# Mutating a nanobody against a DUF2849 domain-containing protein

The surface covered by this nanobody combines one face of a helix, a short stretch of strand and nearby loops. It belongs to a DUF2849 domain-containing protein from a Rhodospirillaceae bacterium.

Target sequence: MKSPQVITANRLKDGDVVYLTPENKWSEKIDDAIVARSDEDIAAFMTIAKQAIKDLEIIDPYEFDVEHSGKELKPISMREIIRAAGPTIRRDLGKQARNE

Starting nanobody: QVQLQESGGGLVAAGGSLRLSCAASGNTSGIFAMGWYRQAPGKERELVASILSSGTTYYADSVKGRFTISRDNAKNTVYLAMASLKPEDTAVYYCAAVRLKDVTSNLYSEEGYSYWGQGTQVTVSS

Backbone model:
């Protein structure tokens, strides 16, 4: 029914774009993200995200649509493609630029 | 209100395979997540695999590629197919479940599950 979605946020300590993974961890790699396939999944994962806010781990969690490209997860929207490629603080020094 | 019954445990040689089943009965509507935990002697109970009502799965690193969790919605049953078994897989295996309305921030920890089976012993001999 629904397009697959993942939960993203910004890590509080460094501002990096992160994604919810299993075991309530947050990773900078979108391919580590746990995939929500229903509204019930989203509700459950947002409960985890709300606790992470209270624990001062992240801010501004939300879900967004992805699609599978083989084993990879790819955002559908341009905004999320850009976020996955780099940190929110310095757009021109994004994640893709860090492998100098 | 939900009863979980494990089956399929036993003794198996290293490298062998075993399939565990967990049947849910009682008021099974609204079950969101089901999973398998295990506890070896002297160790804490640990997550092995979980599956959401949507079909999304999660596996502990120690079992990835060897164990497969699956779910038969019509039978309210979850299965754990275990292959390439090792002596360190020896443990009591517990089935666990939680309803969507009871989900907390502890979803992937044992505290996040409301219903537990009695456990089934898996012993892997060398």
């Amino acid at each position: 029914m629904k397009s697959p979605q993942v939960i993203t946020a910004n890590r509080l300590k460094d501002g990096d774009v992160v994604y919810l993974t299993p075991e309530n961890k947050w990773s900078e790699k979108i391919d580590d993200a746990i995939v929500a396939r229903s509204d019930e999944d989203i509700a459950a994962f947002m409960t985890i995200a709300k606790q992470a806010i209270k624990d001062l781990e992240i801010i501004d969690p939300y879900e967004f649509d992805v699609e599978h490209s083989g084993k990879e997860l790819k955002p559908i929207s341009m905004r999320e493609i850009i976020r996955a490629a780099g940190p929110t603080i310095r757009r021109d020094l994004g994640k893709q630029a860090r492998n100098e | 209100q939900v009863q979980l019954q494990e089956s399929g445990g036993g003794l198996v040689a290293a490298g062998g395979s075993l399939r565990l089943s967990c049947a849910a009965s009682g008021n099974t509507s609204g079950i969101f997540a089901m999973g398998w935990y295990r506890q070896a002697p002297g160790k804490e109970r640990e997550l092995v695999a979980s599956i959401l009502s949507s079909g999304t799965t999660y596996y502990a690193d120690s079992v990835k590629g060897r164990f497969t969790i699956s779910r038969d919605n019509a039978k309210n049953t979850v299965y754990l197919a275990m292959a390439s078994l090792k002596p360190e897989d020896t443990a009591v295996y517990y089935c666990a479940a939680v309803r969507l309305k009871d989900v907390t921030s502890n979803l992937y920890s044992e505290e996040g599950y409301s219903y537990w089976g009695q456990g089934t012993q898996v012993t892997v001999s060398s």

All structures and binding outcomes here are computer predictions, not measurements. Each candidate is made from, and compared with, the best design so far, called the reference. Residues are numbered sequentially along each chain, not by an antibody scheme, and every mutation is in the binder.

## Candidate 1: Y58E

Y58E is predicted to impair binding. It replaces an aromatic ring in CDR2 with a carboxylate. Neither the starting nanobody nor this candidate can be placed reliably on the target, so contacts cannot explain the result.

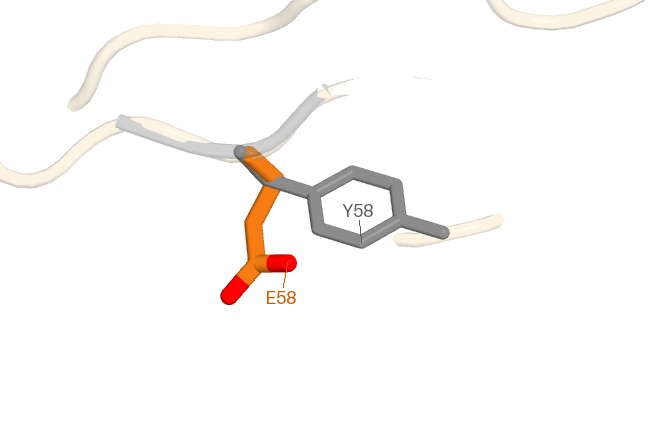
Y58E, with the old binder overlaid on the new pose, the old side chain gray and the new orange; target residues, blue in close-ups, are too distant to appear. Throughout, dashed lines are the polar contacts of just the one model drawn; the text follows the consensus of the predictions, so the two can differ.

## Candidate 2: L100I

With L100I, predicted binding is reduced. This CDR3 side chain keeps its size but branches closer to the backbone. Both poses are uncertain, leaving the cause open.

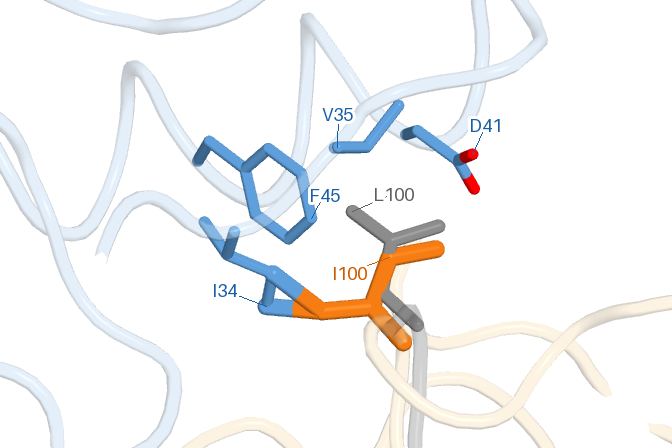
L100I, with the old binder overlaid on the new pose, beside target I34, V35, D41 and F45.

## Candidate 3: F32N

F32N is computed to be unfavorable. CDR1 trades a hydrophobic ring for a small polar amide, with no dependable pose to show what either touches.

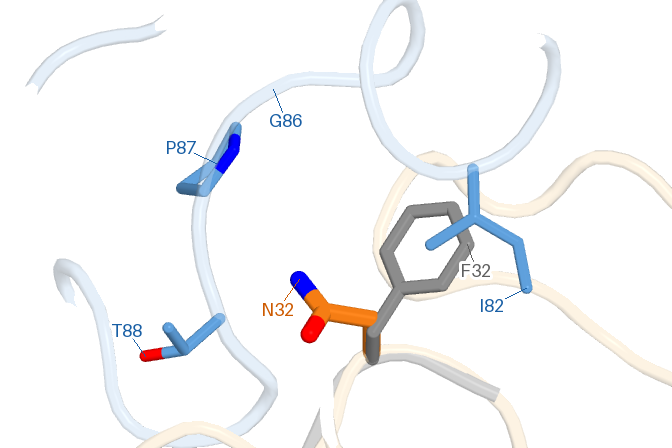
F32N in an overlay on the new pose, with target I82, G86, P87 and T88.

## Candidate 4: L100A

The predicted effect of L100A is negative. Alanine removes most of leucine's nonpolar surface, but the placement is too doubtful to identify any lost contact.

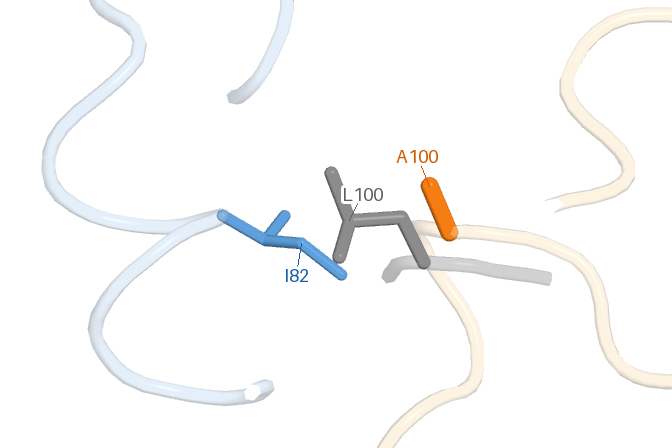
L100A in an overlay on the new pose, with target I82.

## Candidate 5: L52Q

L52Q reduces predicted binding. A hydrophobic CDR2 residue becomes polar, and the binder's orientation remains unresolved.

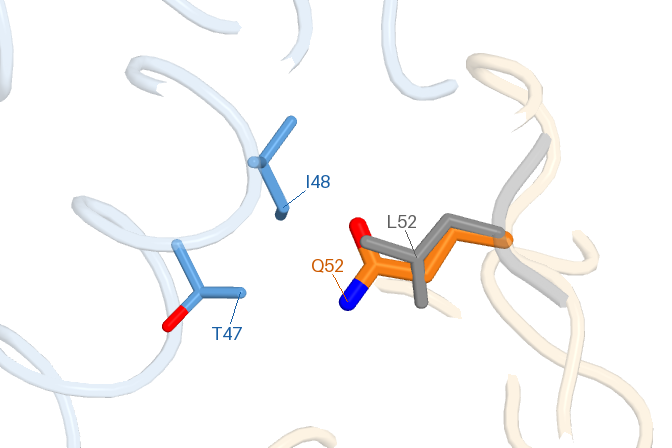
L52Q in an overlay on the new pose, with target T47 and I48.

## Candidate 6: S54T

S54T is predicted to impair binding. Threonine retains the CDR2 hydroxyl and adds a methyl group, but neither model is reliable enough to show why this matters.

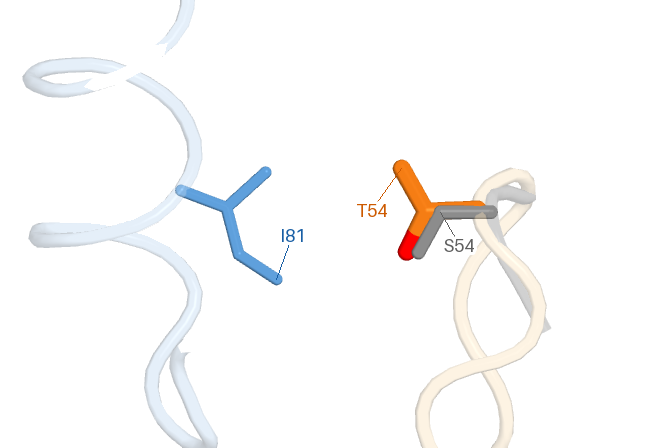
S54T in an overlay on the new pose, with target I81.

## Candidate 7: Y108Q

For Y108Q, the predicted effect is negative. A flexible amide replaces a CDR3 ring, again without trustworthy contacts to interpret.

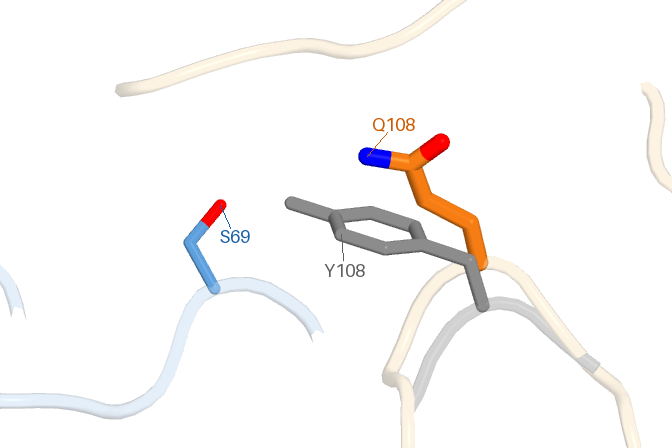
Y108Q in an overlay on the new pose, with target S69.

## Candidate 8: Y108R

Y108R is computed to be unfavorable. A positive charge here, like the neutral amide, leaves the binder without a well-defined position.

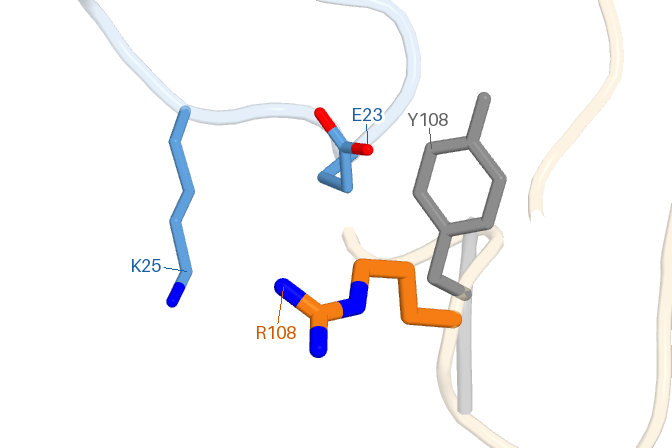
Y108R in an overlay on the new pose, with target E23 and K25.

## Candidate 9: L100F

With L100F, predicted binding is reduced. Rebranching, shrinking and now enlarging this leucine all fall short, though comparisons between uncertain poses are weak evidence. The starting nanobody remains the reference.

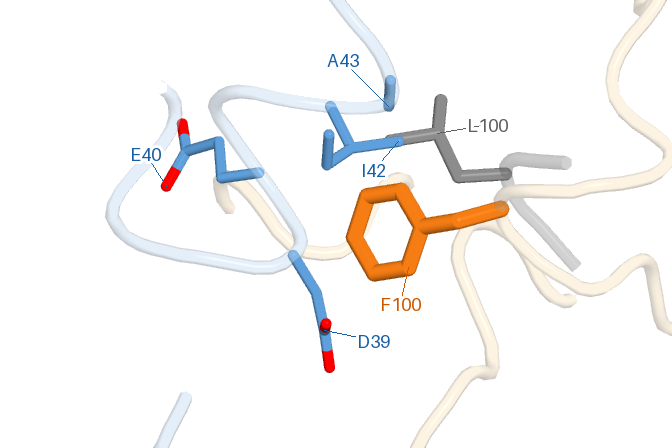
L100F in an overlay on the new pose, with target D39, E40, I42 and A43.

## Candidate 10: S53R

S53R is predicted to improve binding. The complex now has a credible pose, in which R53 of CDR2 forms a salt bridge with E40 on the target helix. Arginine supplies reach and positive charge that serine lacks, and the pairing plausibly helps fix the binder's orientation. This candidate becomes the reference.

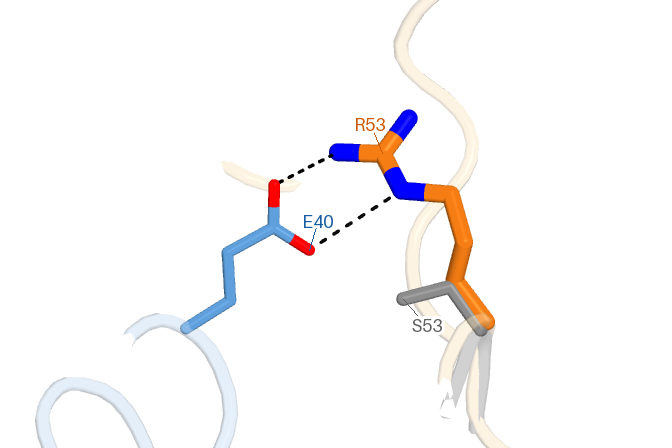
S53R with target E40.

## Candidate 11: T56F

T56F is computed to be strongly unfavorable. In the reference, T56 of CDR2 rests against target I34 and hydrogen-bonds to the backbone of target V35. With phenylalanine, the pose becomes unreliable. The ring cannot supply that hydrogen bond and may be too bulky to sit beside the target loop.

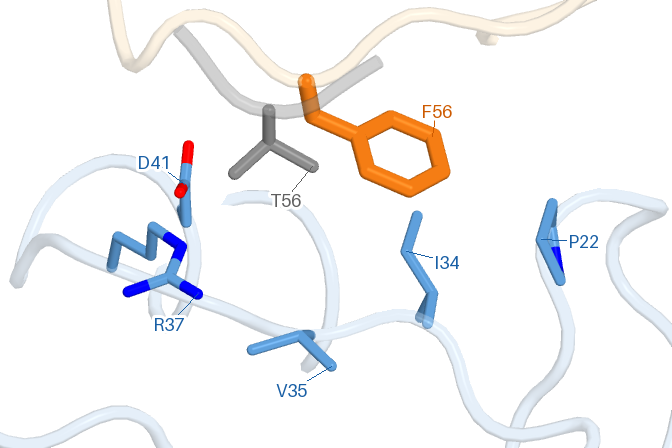
T56F with target P22, I34, V35, R37 and D41.

## Candidate 12: T56M

T56M sharply reduces predicted binding. Threonine's contacts with target I34 and V35 again give way to an uncertain pose. Methionine is flexible but long and lacks a hydroxyl, which suggests that hydrophobicity alone does not satisfy this position.

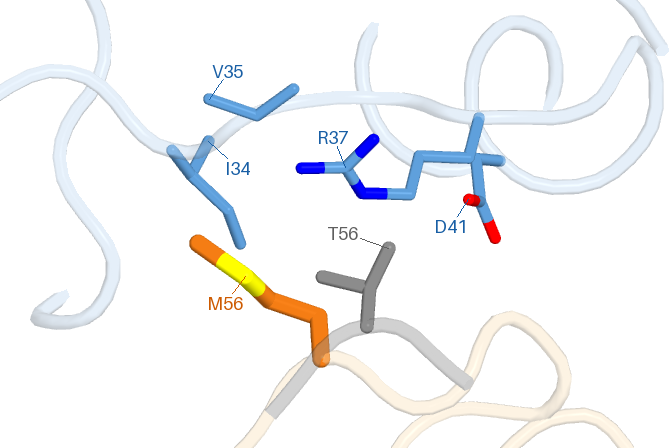
T56M with target I34, V35, R37 and D41.

## Candidate 13: L100I

L100I, now made alongside S53R, has a positive predicted effect and is carried forward. Both leucine and isoleucine lie against target E40. Elsewhere, binder T56 gains a hydrogen bond to target R37, while binder Y108 loses contact with target E23, so the altered branching may adjust how the loops settle.

The same mutation is unfavorable in the starting nanobody. Its value apparently depends on the pose that accompanies R53.

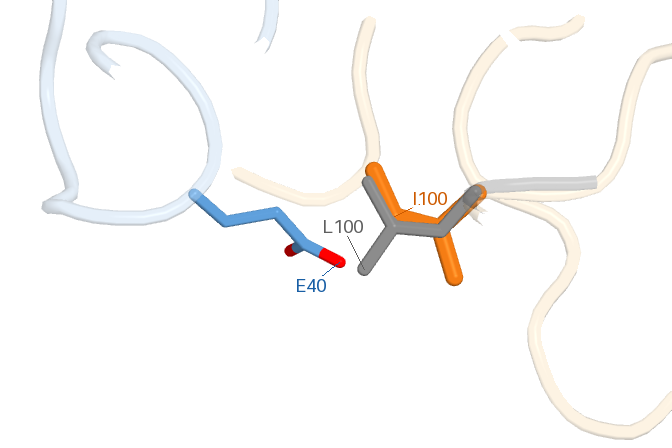
L100I with target E40.

## Candidate 14: Y58L

Y58L is predicted to impair binding severely. The reference tyrosine contacts target P22 and E23 and hydrogen-bonds to the latter, whereas the leucine candidate cannot be placed with confidence. Leucine lacks both the flat ring and the hydroxyl, and either loss could be responsible.

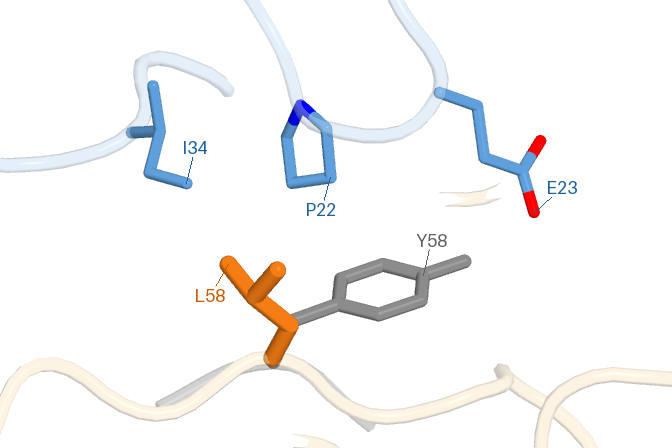
Y58L, with the candidate overlaid on the earlier pose, beside target P22, E23 and I34.

## Candidate 15: Y108F

With Y108F, predicted binding is improved, and the mutation joins the reference. Tyrosine touches target P22 and I34, and phenylalanine keeps these contacts while also reaching F45 and I48 on the target helix. Removing the hydroxyl probably lets the ring settle among nonpolar side chains without burying a polar group. The gain comes even though binder D61 now approaches target E23, another negative charge.

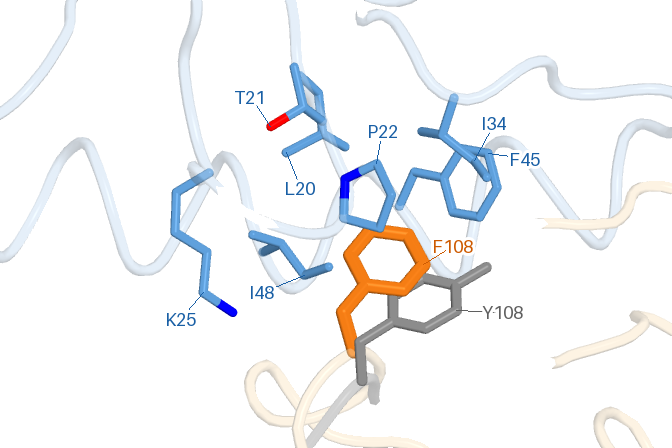
Y108F with target L20, T21, P22, K25, I34, F45 and I48.

## Candidate 16: T56I

T56I is computed to be unfavorable. Isoleucine fits against target I34, V35 and R37 but gives up threonine's hydrogen bonds to the V35 backbone and R37. Binder S54 also loses contact with target R37. Binder D61 is no longer close to target E23, but any relief is evidently insufficient.

Unlike phenylalanine and methionine, isoleucine preserves a defined pose, and its penalty is smaller. A reasonable inference is that both a compact, beta-branched shape and a hydroxyl matter here.

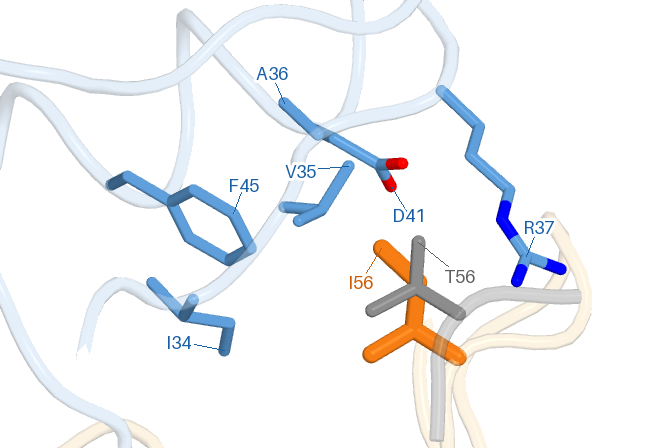
T56I with target I34, V35, A36, R37, D41 and F45.

## Candidate 17: K101S

K101S is computed to be favorable and is retained. Neither lysine nor serine at this CDR3 position touches the target consistently, so direct contacts do not explain the gain. An effect on loop shape or overall charge is possible.

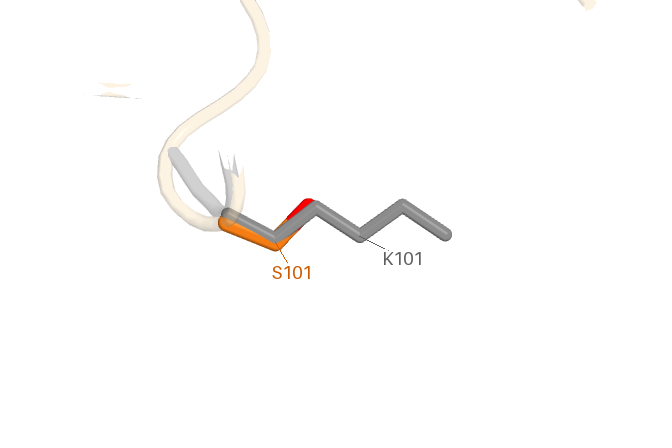
K101S, with no target residue near enough to be drawn.

## Candidate 18: F108I

The predicted effect of F108I is strongly negative. In the reference, phenylalanine nestles among target L20, T21, P22, I34, F45 and I48, while isoleucine touches only target P22 and E23. Binder T56 also loses its packing against target I34, and binder T104 its backbone hydrogen bond to target T47. A new hydrogen bond from binder N106 to target N24 does not compensate. The smaller, branched side chain seems unable to span the patch between strand and helix, and phenylalanine stays.

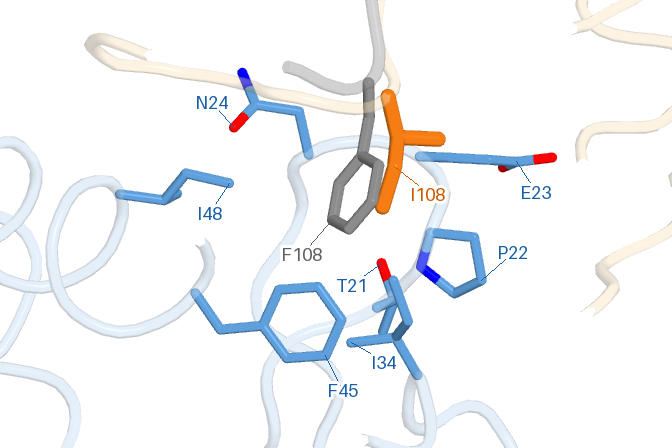
F108I with target T21, P22, E23, N24, I34, F45 and I48.

## The design with S53R, L100I, K101S and Y108F

The best design overall is candidate 17, which carries these four mutations. Its predicted binding is greatly improved over the start, and its interface is modelled with confidence.

Final nanobody: QVQLQESGGGLVAAGGSLRLSCAASGNTSGIFAMGWYRQAPGKERELVASILRSGTTYYADSVKGRFTISRDNAKNTVYLAMASLKPEDTAVYYCAAVRISDVTSNLFSEEGYSYWGQGTQVTVSS

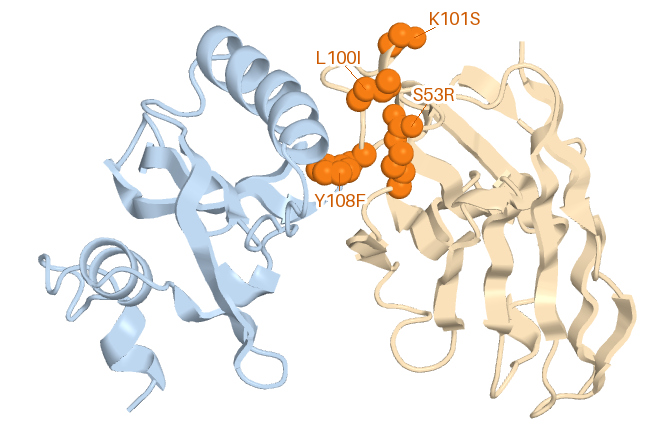
The whole final complex, with the target pale blue, the binder pale orange and side chains that differ from the start as orange spheres.

## What this target wants from a binder

The predictions favor a hydrophobic center with specific polar partners around it. At binder position 108, they prefer phenylalanine, whose ring bridges the target's strand, loop residue I34 and helix residues F45 and I48. Binder L52 and L107 also meet target F45.

At the acidic end of the helix, they favor arginine at binder position 53 to pair with target E40. Binder F32 and I100 pack against that glutamate, with isoleucine preferred only once R53 is present, and binder S54 hydrogen-bonds to target D41. Along the target loop, threonine suits binder position 56, where it bonds to the V35 backbone. Tyrosine suits position 58, lying against target P22 and I34 in the final model. Serine is preferred to lysine at binder position 101, for reasons the contacts leave open.

The predictions argue most strongly against long or bulky hydrophobic residues at 56 and against replacing the rings at 58 and 108 with aliphatic side chains. They also discourage giving up the hydroxyl at 56, even for a residue of similar shape.